# Substitutions in a minibinder against a fructose phosphotransferase

The target is protein-N(pi)-phosphohistidine--D-fructose phosphotransferase from Enterobacteriaceae, possibly a single domain of it.

Target sequence: MESSLRIVAITNCPAGIAHTYMVAEALEQKARSLGHTIKVETQGSSGVENRLSSEEIAAADYVILATGRGLSGDDRARFAGKKVYEIAISQALKNIDQIFSELPTNSQLFAADSGVKPWQTGSAKR

Starting minibinder: SIEEEVRALAREVARMAAEEVGLDEGEAERELTEAFRDFSEELTIDEMREVAKEAVRYAKENKLSLKFFMLLLRRMLKVEAAQ

Co-folded model of the target and the binder:
């Protein structure tokens, strides 16, 4: 345990809130067992719980997105410039250990582009 | 006392979990006691009971293991306490 990481996460699931909650709790328990700090935002049909602040995101070493739906463009933009690990929520519970072991190698740096949504205008213009 | 009420609630819910979901009653009671104790300063016994009944219903419908049931329940308690 040579480093303590600061982690933020989002979970959501189109099939209902229970899976979102189970994954959120599993991520939290695993991170704490490894000596990390974590805050997990859950997104459900009735709204967002435990919403991540811009300060919390800026301080994070990694972002975990365990989602069953993609994030809106505005939600994805919150993580511009961060190292982001993405996994389908259906795979998250059985792979909790793997998520944390792969954070350094399988996280991608999210683009900090000038607010142009990458899928609305085509990425070919560069 | 609150501790006595927490233990009684844990026994009650553990019986439901054993009867409805097939979970091991002894292990469930120990896990539930700890969880309810952790939230007893933030939630009333009645609030915790209602959350637990909903969690048992979901666990029954989806045949959750004790581990997954406790993950669900603990998060549901955290959400309730934040309200």
């Amino acid at each position: 345990m040579e480093s303590s990481l600061r982690i933020v996460a989002i979970t959501n699931c189109p099939a209902g809130i229970a899976h979102t909650y189970m994954v959120a709790e599993a991520l939290e328990q695993k991170a704490r067992s490894l000596g990390h700090t974590i805050k997990v935002e859950t997104q459900g049909s009735s709204g967002v719980e435990n919403r991540l602040s811009s300060e919390e995101i800026a301080a994070a070493d990694y972002v975990i997105l365990a989602t069953g739906r993609g994030l809106s463009g505005d939600d994805r933009a919150r993580f511009a410039g961060k190292k982001v690990y993405e996994i389908a929520i259906s795979q998250a519970l059985k792979n909790i250990d793997q998520i944390f072991s792969e954070l350094p190698t399988n996280s991608q740096l999210f683009a900090a582009d000038s607010g142009v949504k990458p899928w609305q205008t085509g990425s070919a213009k560069r | 006392s609150i501790e006595e009420e927490v233990r009684a609630l844990a026994r009650e819910v553990a019986r439901m979990a054993a009867e409805e979901v097939g979970l091991d009653e002894g292990e469930a009671e120990r896990e539930l006691t700890e969880a309810f104790r952790d939230f007893s300063e933030e939630l009333t016994i009645d609030e915790m009971r209602e959350v637990a009944k909903e969690a048992v219903r979901y666990a029954k419908e989806n045949k959750l293991s004790l581990k997954f049931f406790m993950l669900l329940l603990r998060r549901m308690l955290k959400v309730e306490a934040a309200q």

All structures and binding effects described here were computed, not measured.

## Trial 1: R74E

The binder bearing R74E was predicted to perform far below the parent sequence, here the starting design. R74, on the binder's fourth helix, had rested against target E25, and the variant could not be placed reliably. Putting one negative charge beside another probably caused repulsion.

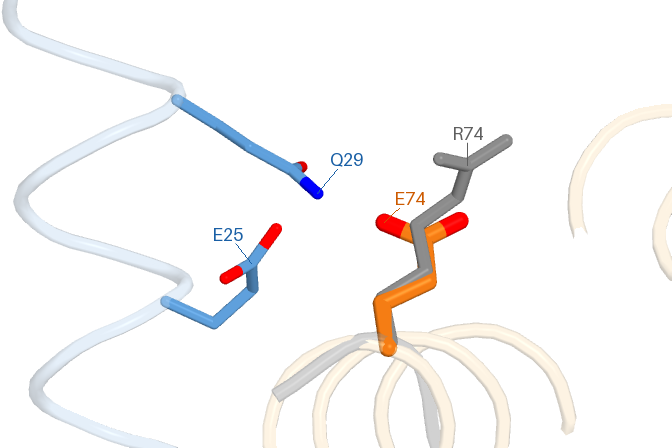
R74E overlaid on the parent's pose near E25 and Q29, with the old side chain gray, the new one orange and target residues blue. These views use one predicted model apiece and draw its polar contacts as dashes; a bond that most other predictions lack is treated as absent in the text.

## Trial 2: Y58L and L72N

With Y58L and L72N, the binder ranked far below the parent in predicted binding. Y58, on helix 3, had touched target A18, while L72, on helix 4, had met A18, Y21 and M22. No dependable binding position emerged. Polar asparagine seems ill suited to that hydrophobic patch, though either substitution could have contributed.

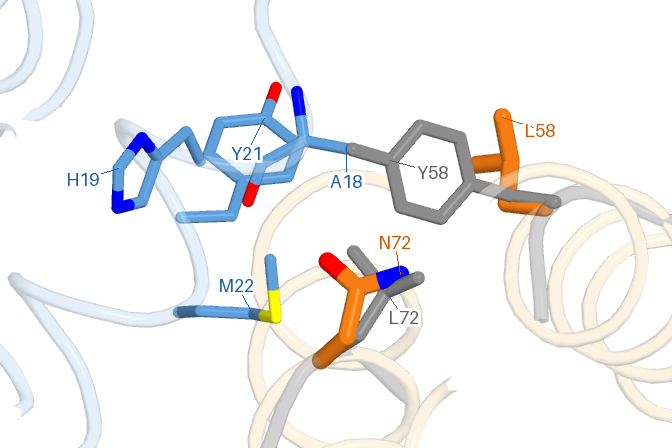
Y58L and L72N overlaid on the parent's pose near target A18, Y21 and M22.

## Trial 3: L71Y and R75N

With L71Y and R75N, the modelled grip was much worse, and the binder's placement became uncertain. On helix 4, L71 had lain against target M22, E25 and A26. R75 had stretched along Y21, A24 and E25, forming salt bridges with E25 and E28 and a hydrogen bond to the V40 backbone. Asparagine lacks that reach and charge, and tyrosine may have crowded the leucine's site.

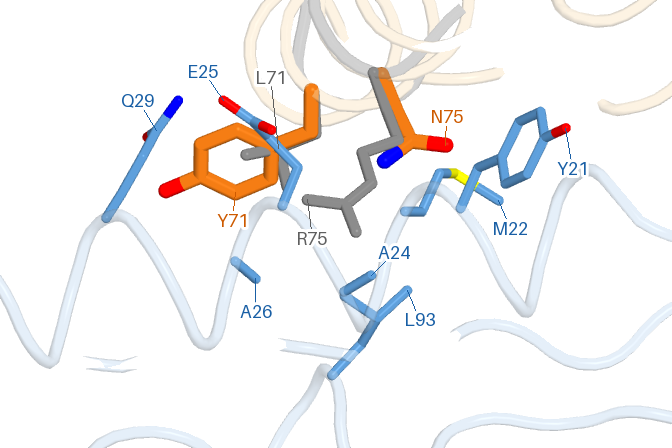
L71Y and R75N overlaid on the parent's pose near target Y21, M22, E25 and A26.

## Trial 4: R75Q and M76E

The predicted effect of R75Q with M76E was strongly unfavorable, and no reliable complex emerged. Glutamine could not supply R75's salt bridges, while glutamate replaced a methionine that had touched target Y21. Together they made the binder more negative opposite an already acidic surface, a plausible cause.

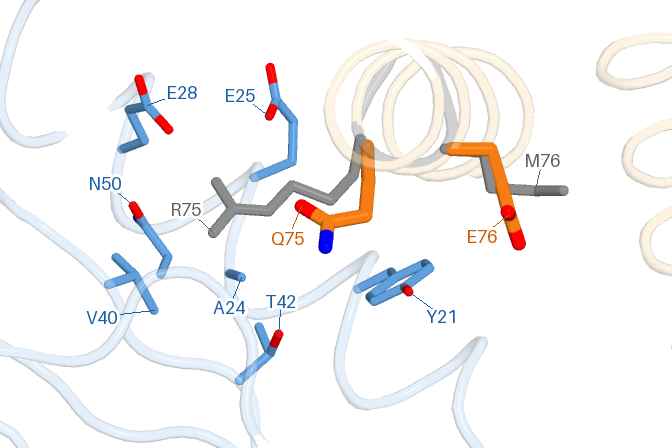
R75Q and M76E overlaid on the parent's pose near target Y21, E25 and E28.

## Trial 5: R75W and E80K

The binder bearing R75W and E80K outperformed the parent in the predictions and became the new parent sequence. Tryptophan gave up arginine's salt bridges and hydrogen bond but spread across target Y21, A24, E25, E28, V40 and T42. Elsewhere, binder L72 lost contact with M22, and binder K78 no longer sat close to the similarly charged target R32.

The broad ring may have more than repaid the lost polar bonds. Position 80 made no lasting contact before or after, but its charge reversal could also have helped, and the two effects were not separated.

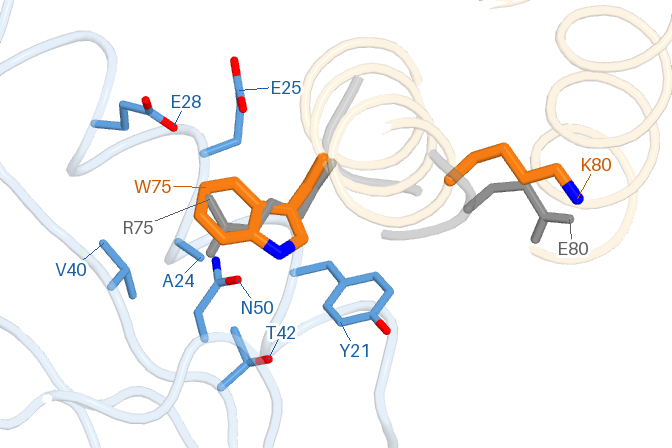
R75W and E80K with target Y21, A24, E25, E28, V40 and T42.

## Trial 6: F68L and L72F

With F68L and L72F, predicted binding ranked far below the parent's. F68, on helix 4, had touched target M22 and L93, whereas leucine reached only M22. F72 traded A18 and Y21 for M22. Binder Y58 gained a hydrogen bond to the A18 backbone, but W75 lost E28 and V40, and V79 lost Y21. Redistributing the bulk apparently disturbed the fit farther along the helix.

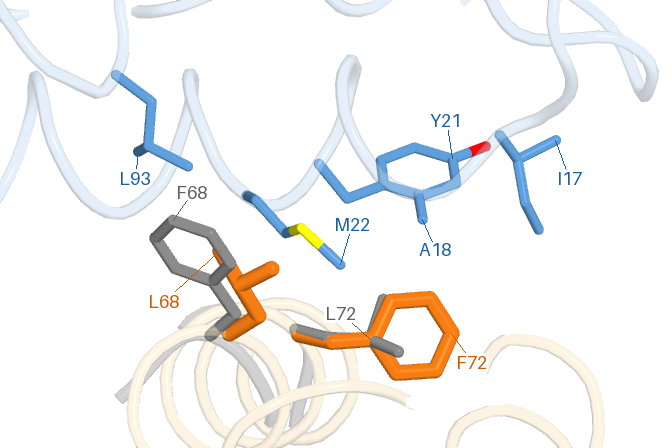
F68L and L72F with target A18, Y21, M22 and L93.

## Trial 7: L72I

With L72I, the binder was predicted to grip much less well. Isoleucine touched target A18 and Y21 just as leucine had, so the contacts did not explain the drop. Its branch near the backbone may have suited the helix or the local space less well.

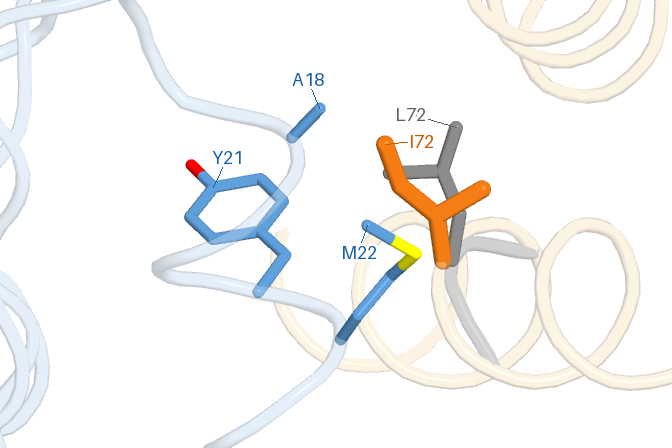
L72I with target A18, Y21 and M22.

## Trial 8: L72Y and K78H

The computed effect of L72Y with K78H was very unfavorable, leaving the binder without a trustworthy position. Tyrosine may have been too bulky for leucine's place against target A18 and Y21. Shorter, mostly neutral histidine was also unlikely to preserve the salt bridges from K78, on helix 4, to target E25 and E28.

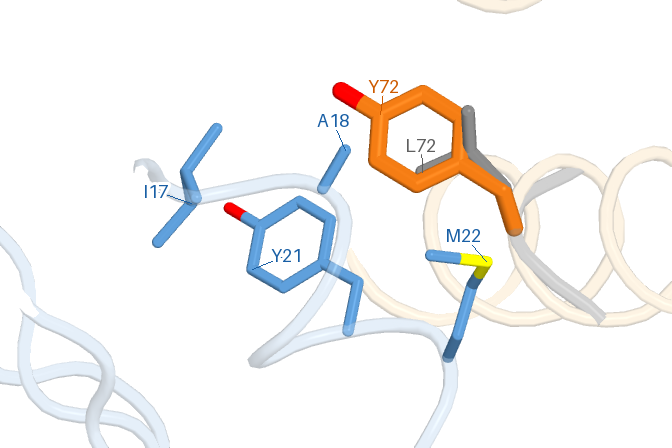
L72Y overlaid on the parent's pose near target A18, Y21 and M22.

## Trial 9: Y58F and W75I

The binder bearing Y58F and W75I was predicted to fall far short of the parent, and its docking was unresolved. Y58 had no persistent target contact in this parent, while W75 spanned the surface from target Y21 to T42. That makes the smaller isoleucine the likelier cause, although it was not tested alone.

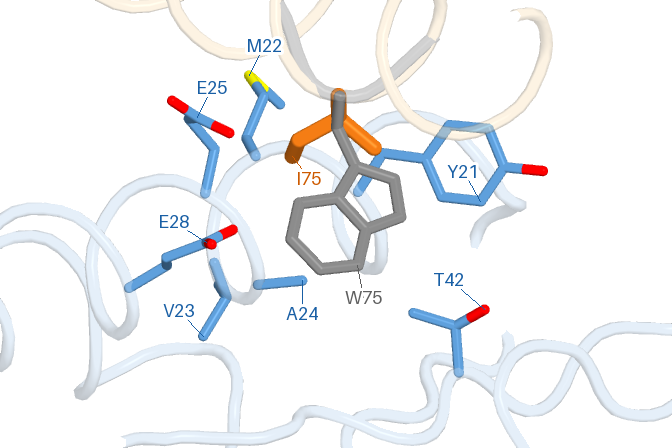
W75I overlaid on the parent's pose near target Y21, A24, E25, E28 and T42.

## Trial 10: F68Y

With F68Y, the binder ranked far below the parent in computed binding and had no convincing placement. The only addition was a hydroxyl on the ring that had lain against target M22 and L93. Those hydrophobic neighbors may have offered it neither room nor a good hydrogen-bond partner.

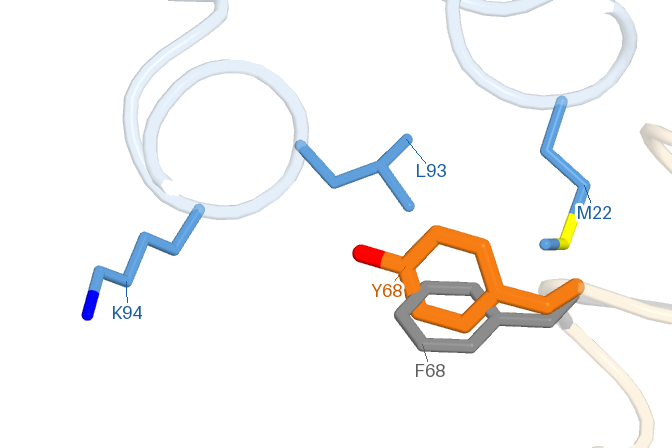
F68Y overlaid on the parent's pose near target M22, L93 and K94.

## Trial 11: F68T and K78Y

With F68T and K78Y, the predicted grip was far weaker, and no binding arrangement could be trusted. Small, polar threonine was unlikely to bridge target M22 and L93 as phenylalanine had. Tyrosine removed the charge that had paired with E25 and E28. Either loss might have been enough.

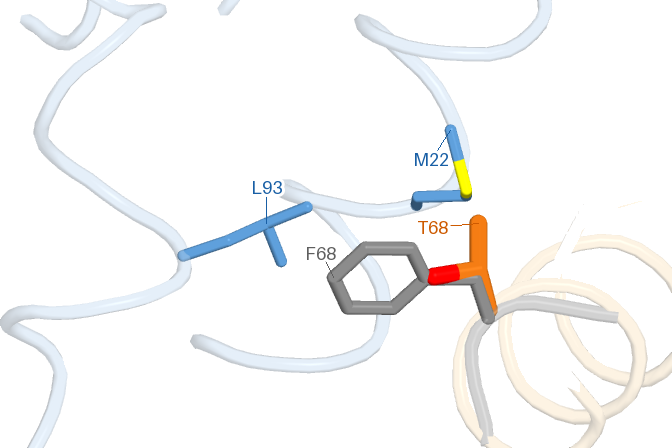
F68T overlaid on the parent's pose near target M22 and L93.

## Trial 12: L71R

The modelled effect of L71R was sharply unfavorable, with the binder's position left in doubt. Although target E25 offered an opposite charge, leucine had also fitted against M22 and A26. A long, charged side chain probably matched that partly hydrophobic site poorly.

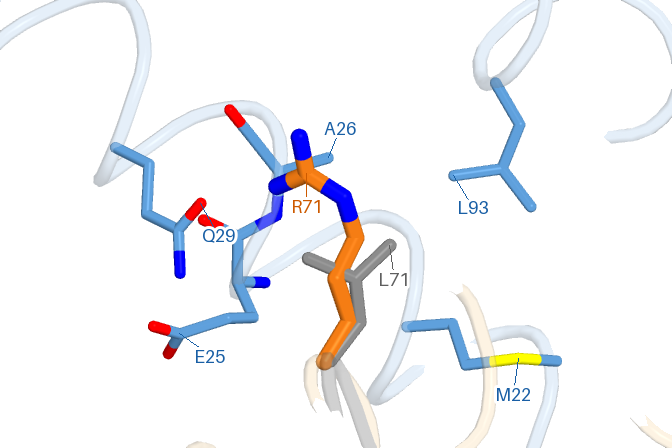
L71R overlaid on the parent's pose near target M22, E25, A26 and Q29.

## Trial 13: L71V and M76A

The binder bearing L71V and M76A badly underperformed the parent in the predictions and gave no dependable complex. Both side chains became shorter, which may have left gaps where L71 had met target M22, E25 and A26 and where M76 had met Y21.

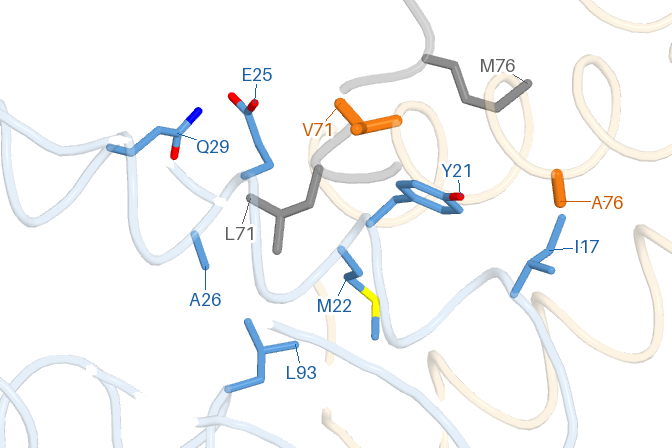
L71V and M76A with target Y21, M22, E25 and A26.

## Trial 14: K78R

With K78R, predicted binding ranked far below the parent's. Arginine kept the salt bridge to target E25 but merely rested against E28. Binder Y58 gained contact with I17, while W75 lost E28 and V79 lost both Y21 and E49. Positive charge was apparently not enough, and the larger group may have unsettled its neighbors.

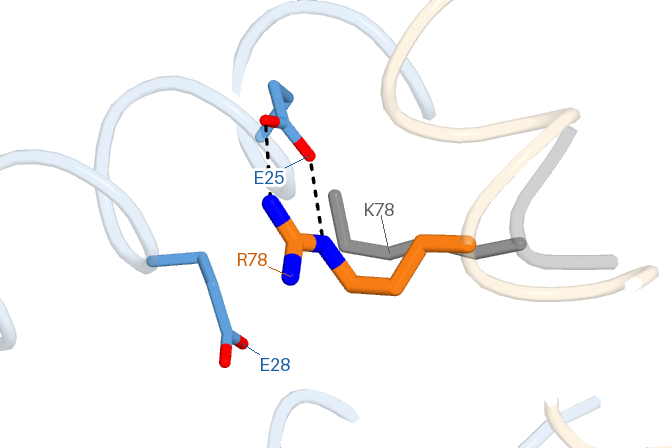
K78R with target E25 and E28.

## Trial 15: L72M

With L72M, the modelled grip was worse, though the drop was milder than with isoleucine. Methionine retained leucine's contacts with target A18 and Y21. Binder Y58 picked up I17, but V79 lost Y21. The flexible chain may have approximated leucine's shape without quite matching its fit.

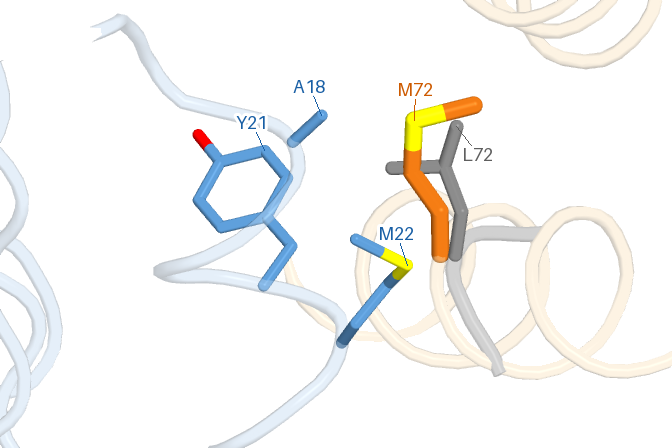
L72M with target A18, Y21 and M22.

## Trial 16: Y58Q

The predicted effect of Y58Q was favorable, and this variant became the parent sequence, retaining R75W and E80K. Where tyrosine had made no lasting contact, glutamine touched target I17, although binder L72 lost A18. The slimmer side chain may have settled more easily here. Reaching I17 was probably not the whole explanation, since Y58 had also done so in the K78R and L72M variants.

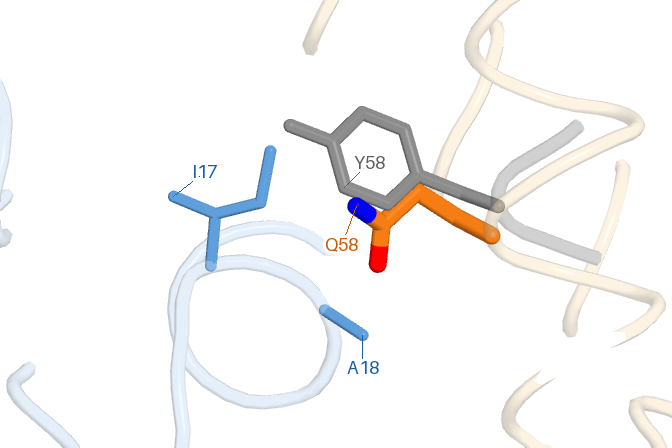
Y58Q with target I17 and A18.

## Trial 17: W75L

The binder bearing W75L was predicted to perform far worse than the parent and could not be positioned with confidence. Leucine was presumably too small to cover tryptophan's footprint on target Y21, A24, E25, E28, V40 and T42. Since the original arginine had supported a defined complex, reach seemed to matter more than hydrophobicity alone.

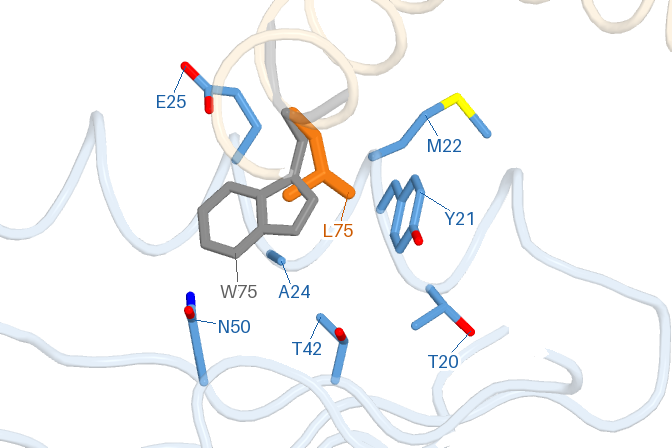
W75L overlaid on the parent's pose near target Y21, A24, E25 and T42.

## Trial 18: K78R and V79Q

With K78R and V79Q, the binder ranked far below the parent in predicted binding. Arginine kept the salt bridge to target E25, lost the one to E28 and approached the positive R32. Q79 formed a hydrogen bond to N50 but gave up valine's contacts with Y21 and E49, and binder W75 lost V40. K78R had already fared badly alone, so glutamine's share remained unclear.

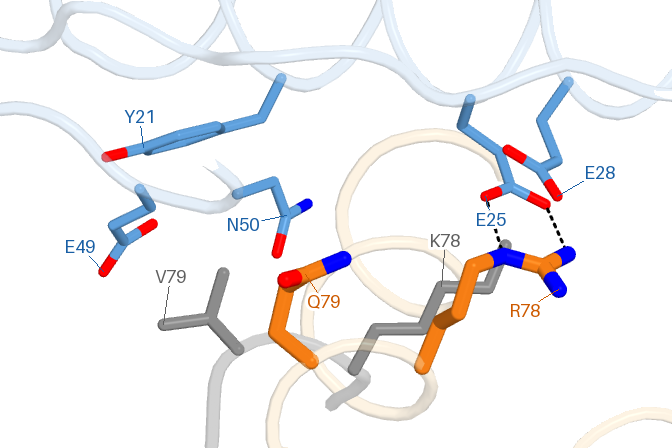
K78R and V79Q with target Y21, E25, E28, E49 and N50.

## Trial 19: L71F

With L71F, the computed grip was much worse, and no reliable placement emerged. Phenylalanine stayed hydrophobic but put a rigid ring where leucine had nestled against target M22, E25 and A26. Together with the tyrosine, arginine and valine variants, this suggested a site with narrow size and shape requirements.

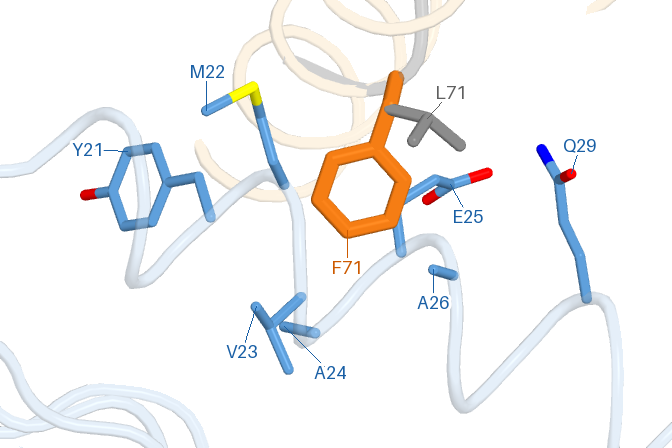
L71F overlaid on the parent's pose near target M22, E25 and A26.

## The final design

The best design came from trial 16 and carried Y58Q, R75W and E80K. Its predicted binding ranked far above the starting design's, with a confidently modelled interface.

Final sequence: SIEEEVRALAREVARMAAEEVGLDEGEAERELTEAFRDFSEELTIDEMREVAKEAVRQAKENKLSLKFFMLLLRWMLKVKAAQ

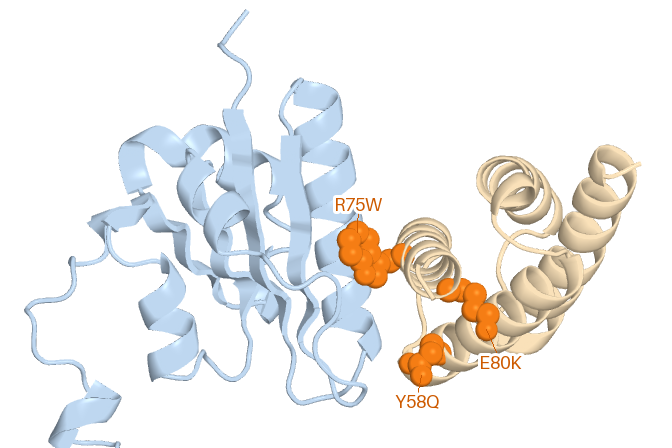
The final complex, with the target pale blue, the binder pale orange and side chains that differ from the start as orange spheres.

## What this target wants

The predictions favor a binder helix fitted closely against the target's helical surface from Y21 to E28. The hydrophobic part calls for phenylalanine at binder position 68, against target M22 and L93, and leucines at 71 and 72. Binder L64 adds contact with M22 but was never varied. M76 and V79 flank target Y21 and seem worth keeping, though each was changed only alongside another residue.

At binder position 75, the predictions favor a large side chain that reaches target V40 and T42, with tryptophan present in the best designs. The target's acidic residues are best met by binder R74 beside E25 and by K78 pairing with both E25 and E28. At the edge, glutamine at 58 is preferred to tyrosine, while the separate value of K80 is unknown.

The predictions argue against negative charge near target E25, smaller side chains at binder position 75, and polar groups or added bulk at 68, 71 and 72. Even conservative substitutions deserve caution, as F68Y, L72I and K78R each brought a large drop in predicted binding.